Design review: a minibinder for the replication terminator protein

Target, the bacterial replication terminator protein: MSNKTFAEVLQDLRYGTLHDELTEKMQAVVNACISTGKAGSLTLQIKFKPGKSGELELTDTIKSTVPELEKGSSIMWATPEGNLQRQDPRQITIEGLKDIGREEYKNLKSV

Starting binder: SAAEEAAAELERRRRVRLPGAAAGGEDTFLVELLRSEPTTTLTITVTIGPSADADEALELFLELADEFL

All structures and binding effects described here come from computation, not measurement.

1. With Thr40Gly and Ala57Ile in the starting binder, predicted binding gets worse. Binder Thr40, on strand 3, shares a backbone hydrogen bond with target Phe48, while Ala57, on binder helix 2, rests against target Met26. The variant cannot be placed reliably on the target, so its contacts are unknown. Glycine may loosen the strand, and isoleucine may crowd the helix contact.

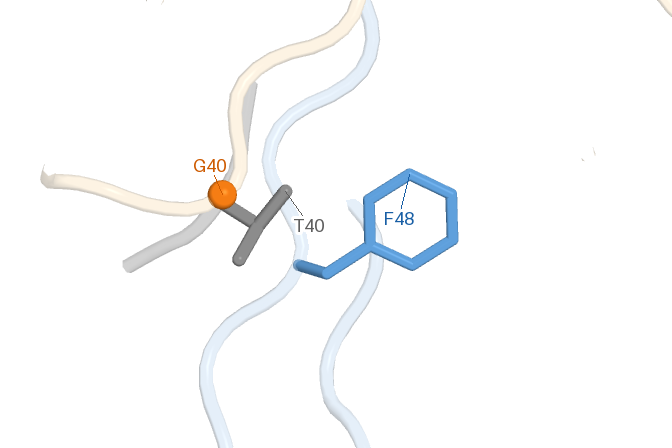
Thr40Gly beside target Phe48, with the old side chain in gray, the new one in orange and the target in blue. These views use one predicted model apiece and draw its polar contacts as dashes; some don't hold up in repeat predictions, and the text doesn't count them.

2. The Thr43Leu and Thr45Pro variant is predicted to bind less strongly than the current lead, still the starting design. In binder strand 3, Thr43 only grazes the target, but Thr45 hydrogen-bonds to the target's own Thr43. No dependable bound structure emerges after the change. Proline is the likelier cause, since it removes the hydroxyl and backbone NH and fits poorly in a strand.

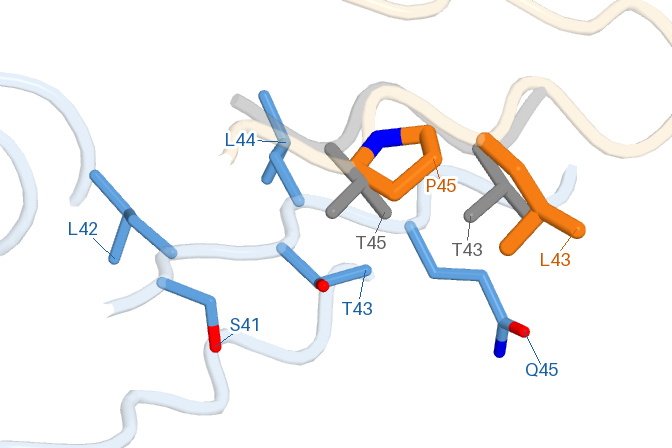
Thr43Leu and Thr45Pro opposite the target strand from Ser41 to Gln45.

3. The binder carrying Thr47Ile roughly matches the current lead in modelled binding. Either side chain at this strand 3 position only brushes target Gly40 and Ser41, so the added hydrophobic surface probably has little to bury itself against. A few contacts shift elsewhere, and the mutation is not kept.

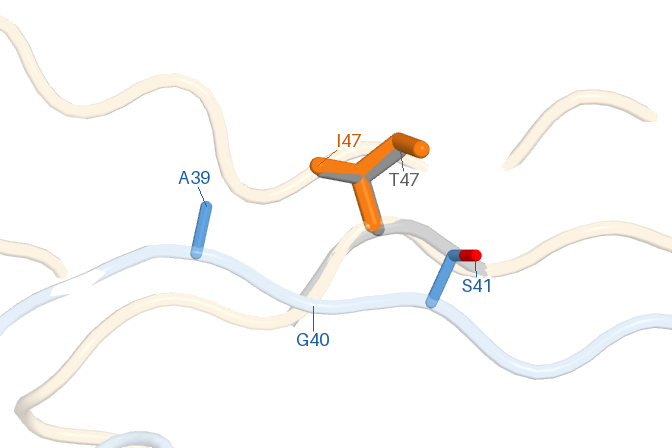
Thr47Ile near target Ala39, Gly40 and Ser41.

4. For the Thr39Ile and Asp66Tyr variant, we'd expect weaker binding than the current lead's. Binder Thr39, on strand 3, lies against target Lys47. Binder Asp66, on helix 2, touches target Thr5 and Phe6 and hydrogen-bonds to the Phe6 backbone. Aspartate suits the exposed NH groups at the start of a helix, so losing it may be the problem, though the variant's placement is too uncertain to check.

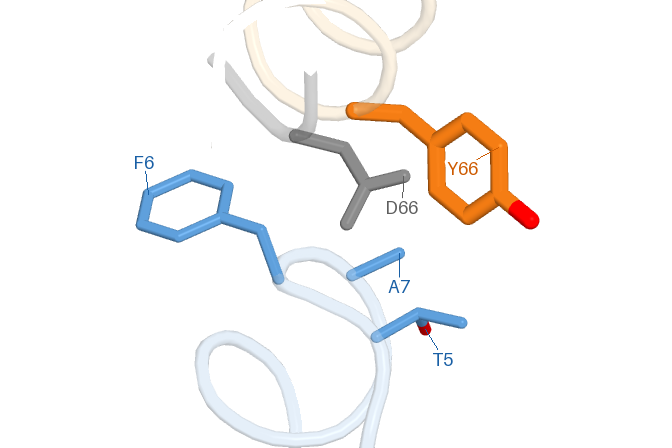
Asp66Tyr near target Thr5, Phe6 and Ala7.

5. Ile44Val and Thr45Ser, both within binder strand 3, have an about neutral influence on predicted binding. Valine keeps the backbone hydrogen bond to target Leu44, and serine keeps the hydrogen bond to target Thr43 while also settling against it. Slightly smaller side chains seem tolerable when these bonds survive. The starting design remains the lead.

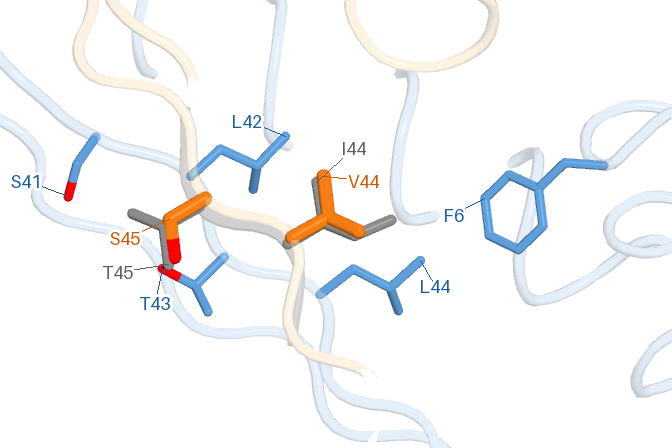
Ile44Val and Thr45Ser with target Phe6 and Ser41 through Leu44.

6. Ile44Leu with Leu58Met is computed to be favorable. Binder Leu44 retains the backbone bond to target Leu44 and now also reaches target Phe6. On helix 2, binder Leu58 touches target Leu22 and Thr23, whereas methionine touches Leu22 and Met26. Both replacements may fit the hydrophobic surface better, although their effects cannot be separated. This variant becomes the current lead.

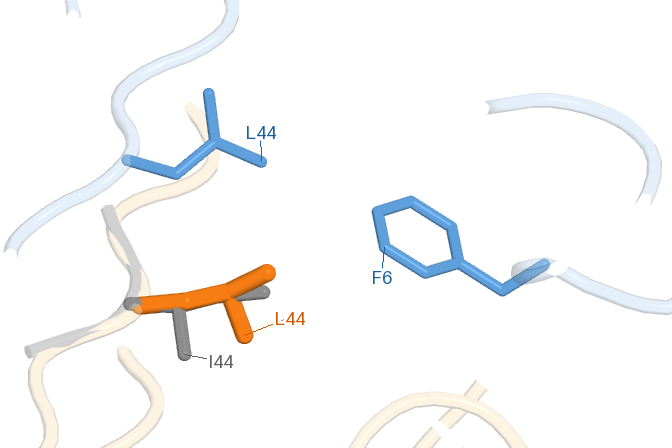
Ile44Leu with target Phe6 and Leu44.

7. When it comes to Val46Ala and Phe61Met, predicted binding gets better. Binder Ala46 gives up valine's side-chain contact with target Leu42 but preserves the backbone bond. At position 61 in binder helix 2, phenylalanine meets target Met26 and Leu44, while methionine meets target Leu22, Leu42 and Leu44. The smaller strand residue may make room for the flexible methionine to reach between these leucines. Both mutations are carried forward.

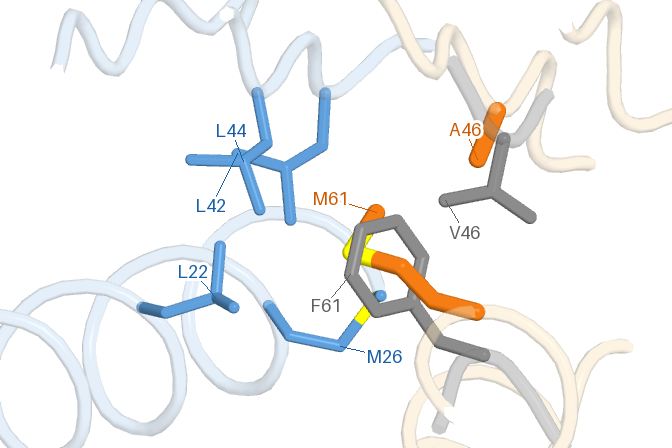
Phe61Met and Val46Ala with target Leu22, Met26, Leu42 and Leu44.

8. The Thr39Met and Met58Thr variant is predicted to bind far less strongly than the current lead. In that lead, binder Thr39 contacts target Lys47, and binder Met58 lies against target Leu22 and Thr23. The variant has no trustworthy bound arrangement. Threonine is short, polar and a poor helix former, so it plausibly fails to fill methionine's place, though Thr39Met may contribute.

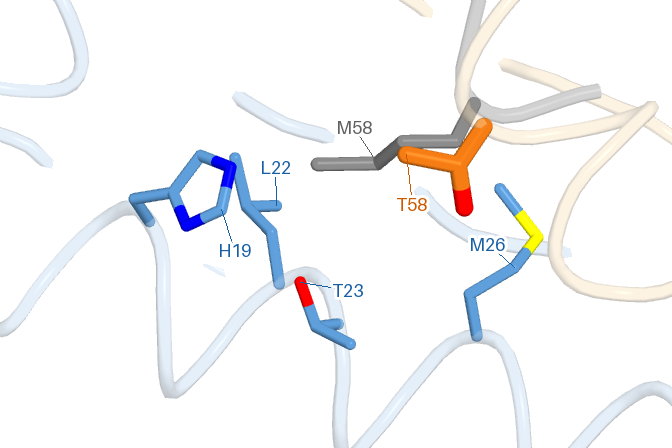
Met58Thr with target His19, Leu22, Thr23 and Met26.

9. The binder carrying Thr41Ser and Leu44Phe falls far short of the current lead in modelled binding. Before the change, binder Thr41 sits against target Gln45 and Lys47, and binder Leu44 pairs with the backbone of target Leu44. Afterward, the binding geometry is unresolved. A rigid aromatic ring may be too large at position 44, and serine offers less surface and weaker strand preference than threonine.

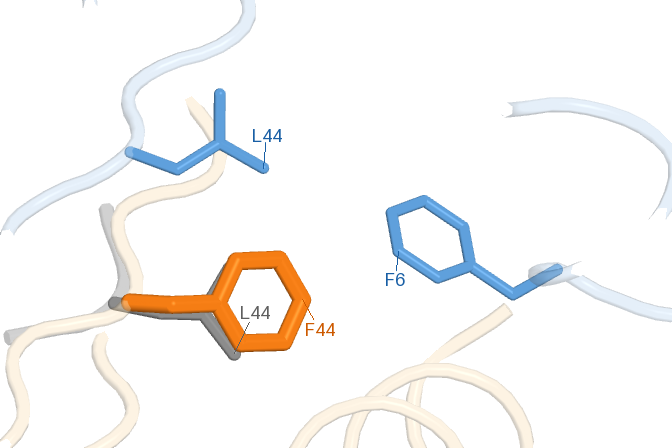
Leu44Phe with target Phe6 and Leu44.

10. For the Thr41Ile and Ser51Gly variant, we'd expect stronger binding than the current lead's. Like threonine, isoleucine lies against target Gln45 and Lys47, and it may cover their aliphatic portions better while still favoring a strand. Binder loop position 51 has no lasting target contact in either form. Elsewhere, Glu5 on binder helix 1 gains packing and a salt bridge with target Lys47. Both mutations join the lead.

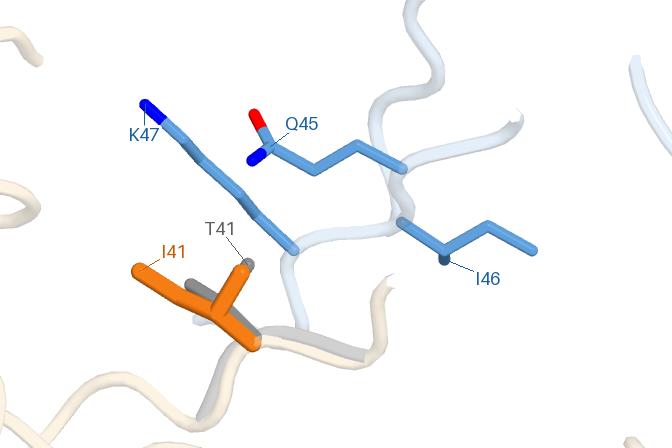
Thr41Ile with target Gln45, Ile46 and Lys47.

11. Ser1Ala and Glu5Lys, near the binder's N terminus, disfavor predicted binding. Binder Ser1 only skims target Lys47, whereas binder Glu5 lies against it and forms a salt bridge. Neither replacement holds a target contact. The charge reversal is the more plausible cause, since it exchanges attraction to the lysine for repulsion.

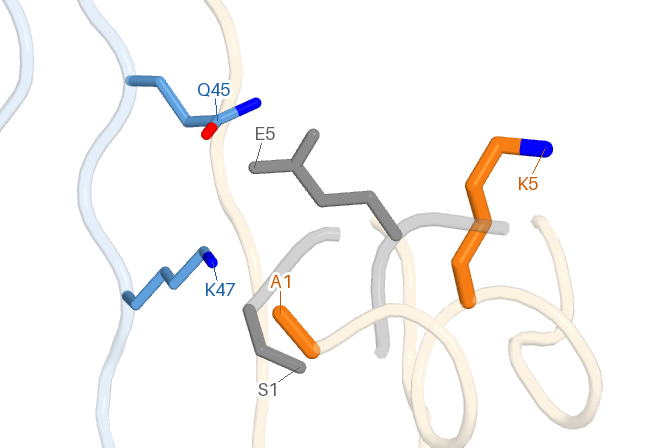
Glu5Lys and Ser1Ala with target Gln45 and Lys47.

12. Phe68Ile is favorable in the prediction. Neither residue at this helix 2 position makes a stable target contact, so direct contacts do not explain the gain. The effect may be indirect: binder Glu4 gains a salt bridge to target Lys47, and binder Leu42 and Leu62 gain contact with target Phe6, although binder Ile48 loses target Val30 and Cys33. The mutation is kept.

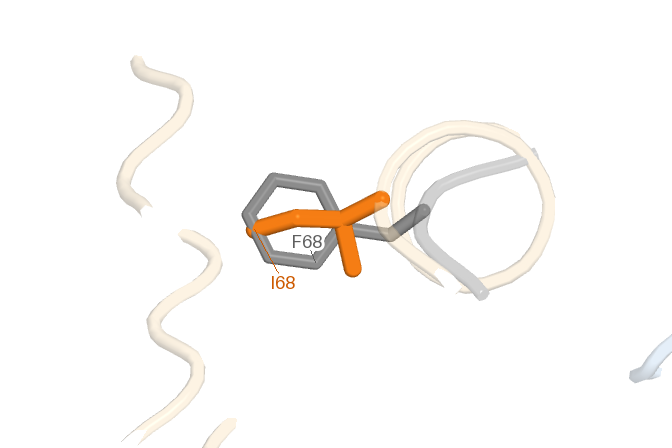
Phe68Ile, with no target residue close enough to be drawn.

13. With Thr28Leu and Thr40Gly, predicted binding gets much worse. Position 28, on binder strand 2, does not engage the target before or after. Binder Gly40 keeps the backbone bond to target Phe48 but loses threonine's packing against it, and the salt bridges from binder Glu4 and Glu5 to target Lys47 disappear. A more flexible strand may unsettle this end of the interface.

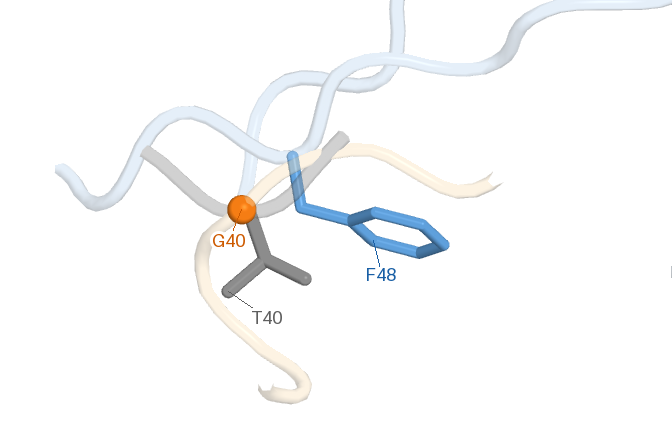
Thr40Gly beside target Phe48.

14. The Ala57Ile variant is predicted to bind less strongly than the current lead. Isoleucine still touches target Met26, as alanine does, but along the same helix binder Ala54 loses target Met26 and Gln27, and binder Leu62 loses target Leu10. The bulkier side chain probably props helix 2 away from the target. Tested alone here, the mutation may also explain part of the loss in variant 1.

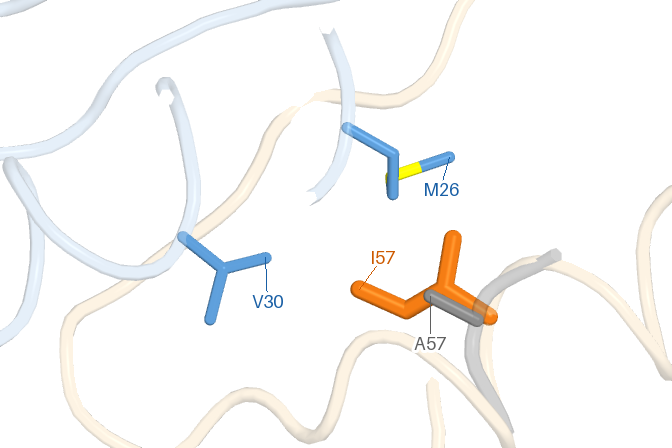
Ala57Ile with target Met26 and Val30.

15. The binder carrying Thr40Gly and Gly49Tyr greatly underperforms the current lead in modelled binding. Binder Gly40 again retains its backbone bond to target Phe48 without the packing. In the binder loop after strand 3, Gly49 lightly touches target Cys33, Lys38 and Ala39, while tyrosine rests against Ala39. That added contact apparently cannot offset the losses, which include the salt bridges to target Lys47.

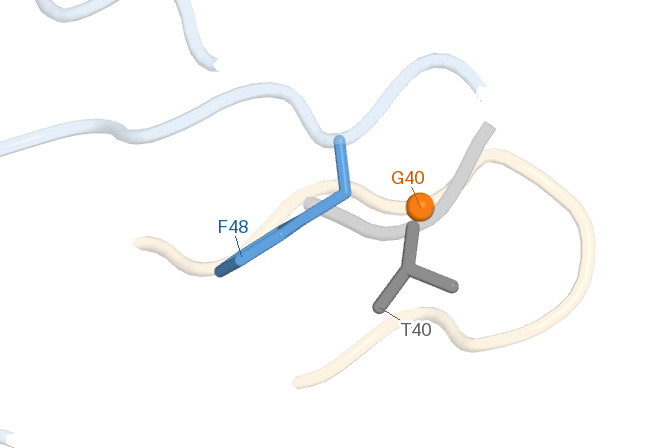
Thr40Gly next to target Phe48.

16. For the Asp27Leu and Thr40Gly variant, we'd expect far weaker binding than the current lead's. Position 27, on binder strand 2, has no persistent target contact with either residue. The backbone bond to target Phe48 survives, but the packing against it and the salt bridges to target Lys47 are lost again. Repeated losses with different partners point to Thr40Gly, although it is not tested alone.

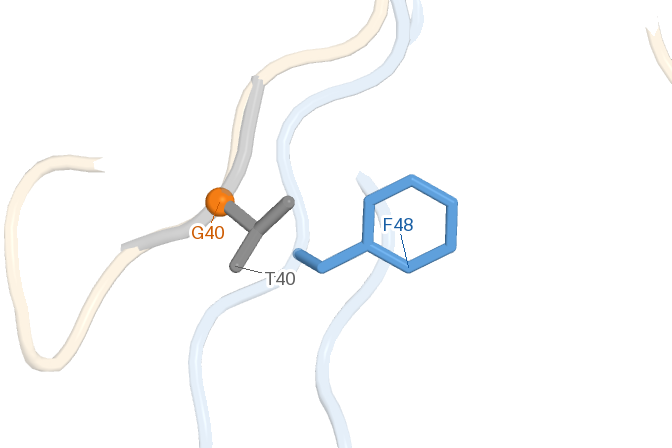
Thr40Gly with target Phe48.

17. Ser36Asp and Gly49Tyr strongly disfavor predicted binding. Position 36, on binder strand 2, stays out of the interface. Binder Tyr49 again settles on target Ala39, which glycine only brushes, and the salt bridges to target Lys47 vanish even with binder Thr40 intact. Together with variant 15, this suggests that the loop needs glycine's backbone freedom, though the new charge at position 36 could also matter.

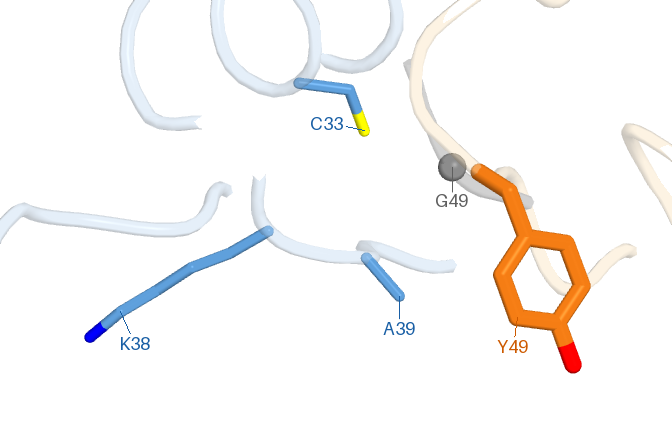
Gly49Tyr with target Cys33, Lys38 and Ala39.

The best design overall is variant 12, which carries Thr41Ile, Ile44Leu, Val46Ala, Ser51Gly, Leu58Met, Phe61Met and Phe68Ile. It is predicted to bind far better than the starting design, and its interface is modelled with confidence.

Final binder: SAAEEAAAELERRRRVRLPGAAAGGEDTFLVELLRSEPTTILTLTATIGPGADADEAMELMLELADEIL

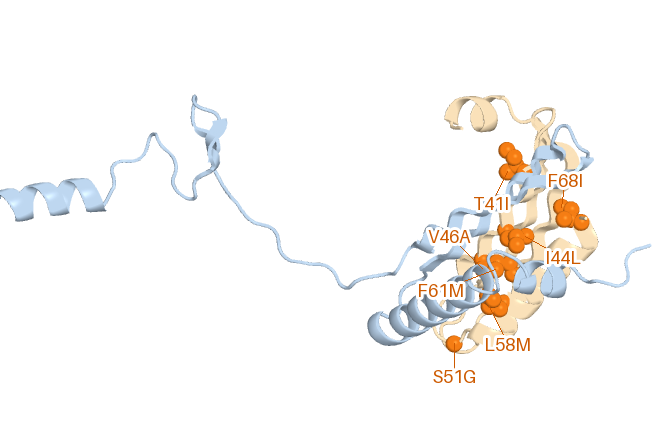
The whole final complex, with the target in pale blue, the binder in pale orange and the side chains that differ from the start as orange spheres.

Against this target, the predictions favor a binder strand that pairs with the target's strand, with binder positions 40, 42, 44, 46 and 48 bonding to the backbones of target Phe48, Ile46, Leu44, Leu42 and Gly40, respectively. Along the binder strand, they favor threonine at 40, isoleucine at 41, leucines at 42 and 44 facing target Phe6, and a small hydroxyl side chain at 45. Glutamates at binder positions 4 and 5 complement target Lys47.

On binder helix 2, fit appears to matter more than bulk. The favored pattern has alanines at 54 and 57 near target Met26, methionine at 58, and methionine at 61 combined with alanine at strand position 46. Binder Leu62, Ala65 and Leu69 gather around target Phe6, whose backbone bonds to binder Asp66. Isoleucine at binder position 68 helps without direct contact. The other gains come from paired mutations, so their individual contributions remain uncertain.

The predictions argue directly against isoleucine at binder position 57. On the evidence of paired mutations, they also discourage glycine at 40, proline at 45, aromatic rings at 44, 49 or 66, threonine at 58 and a positive charge at 5.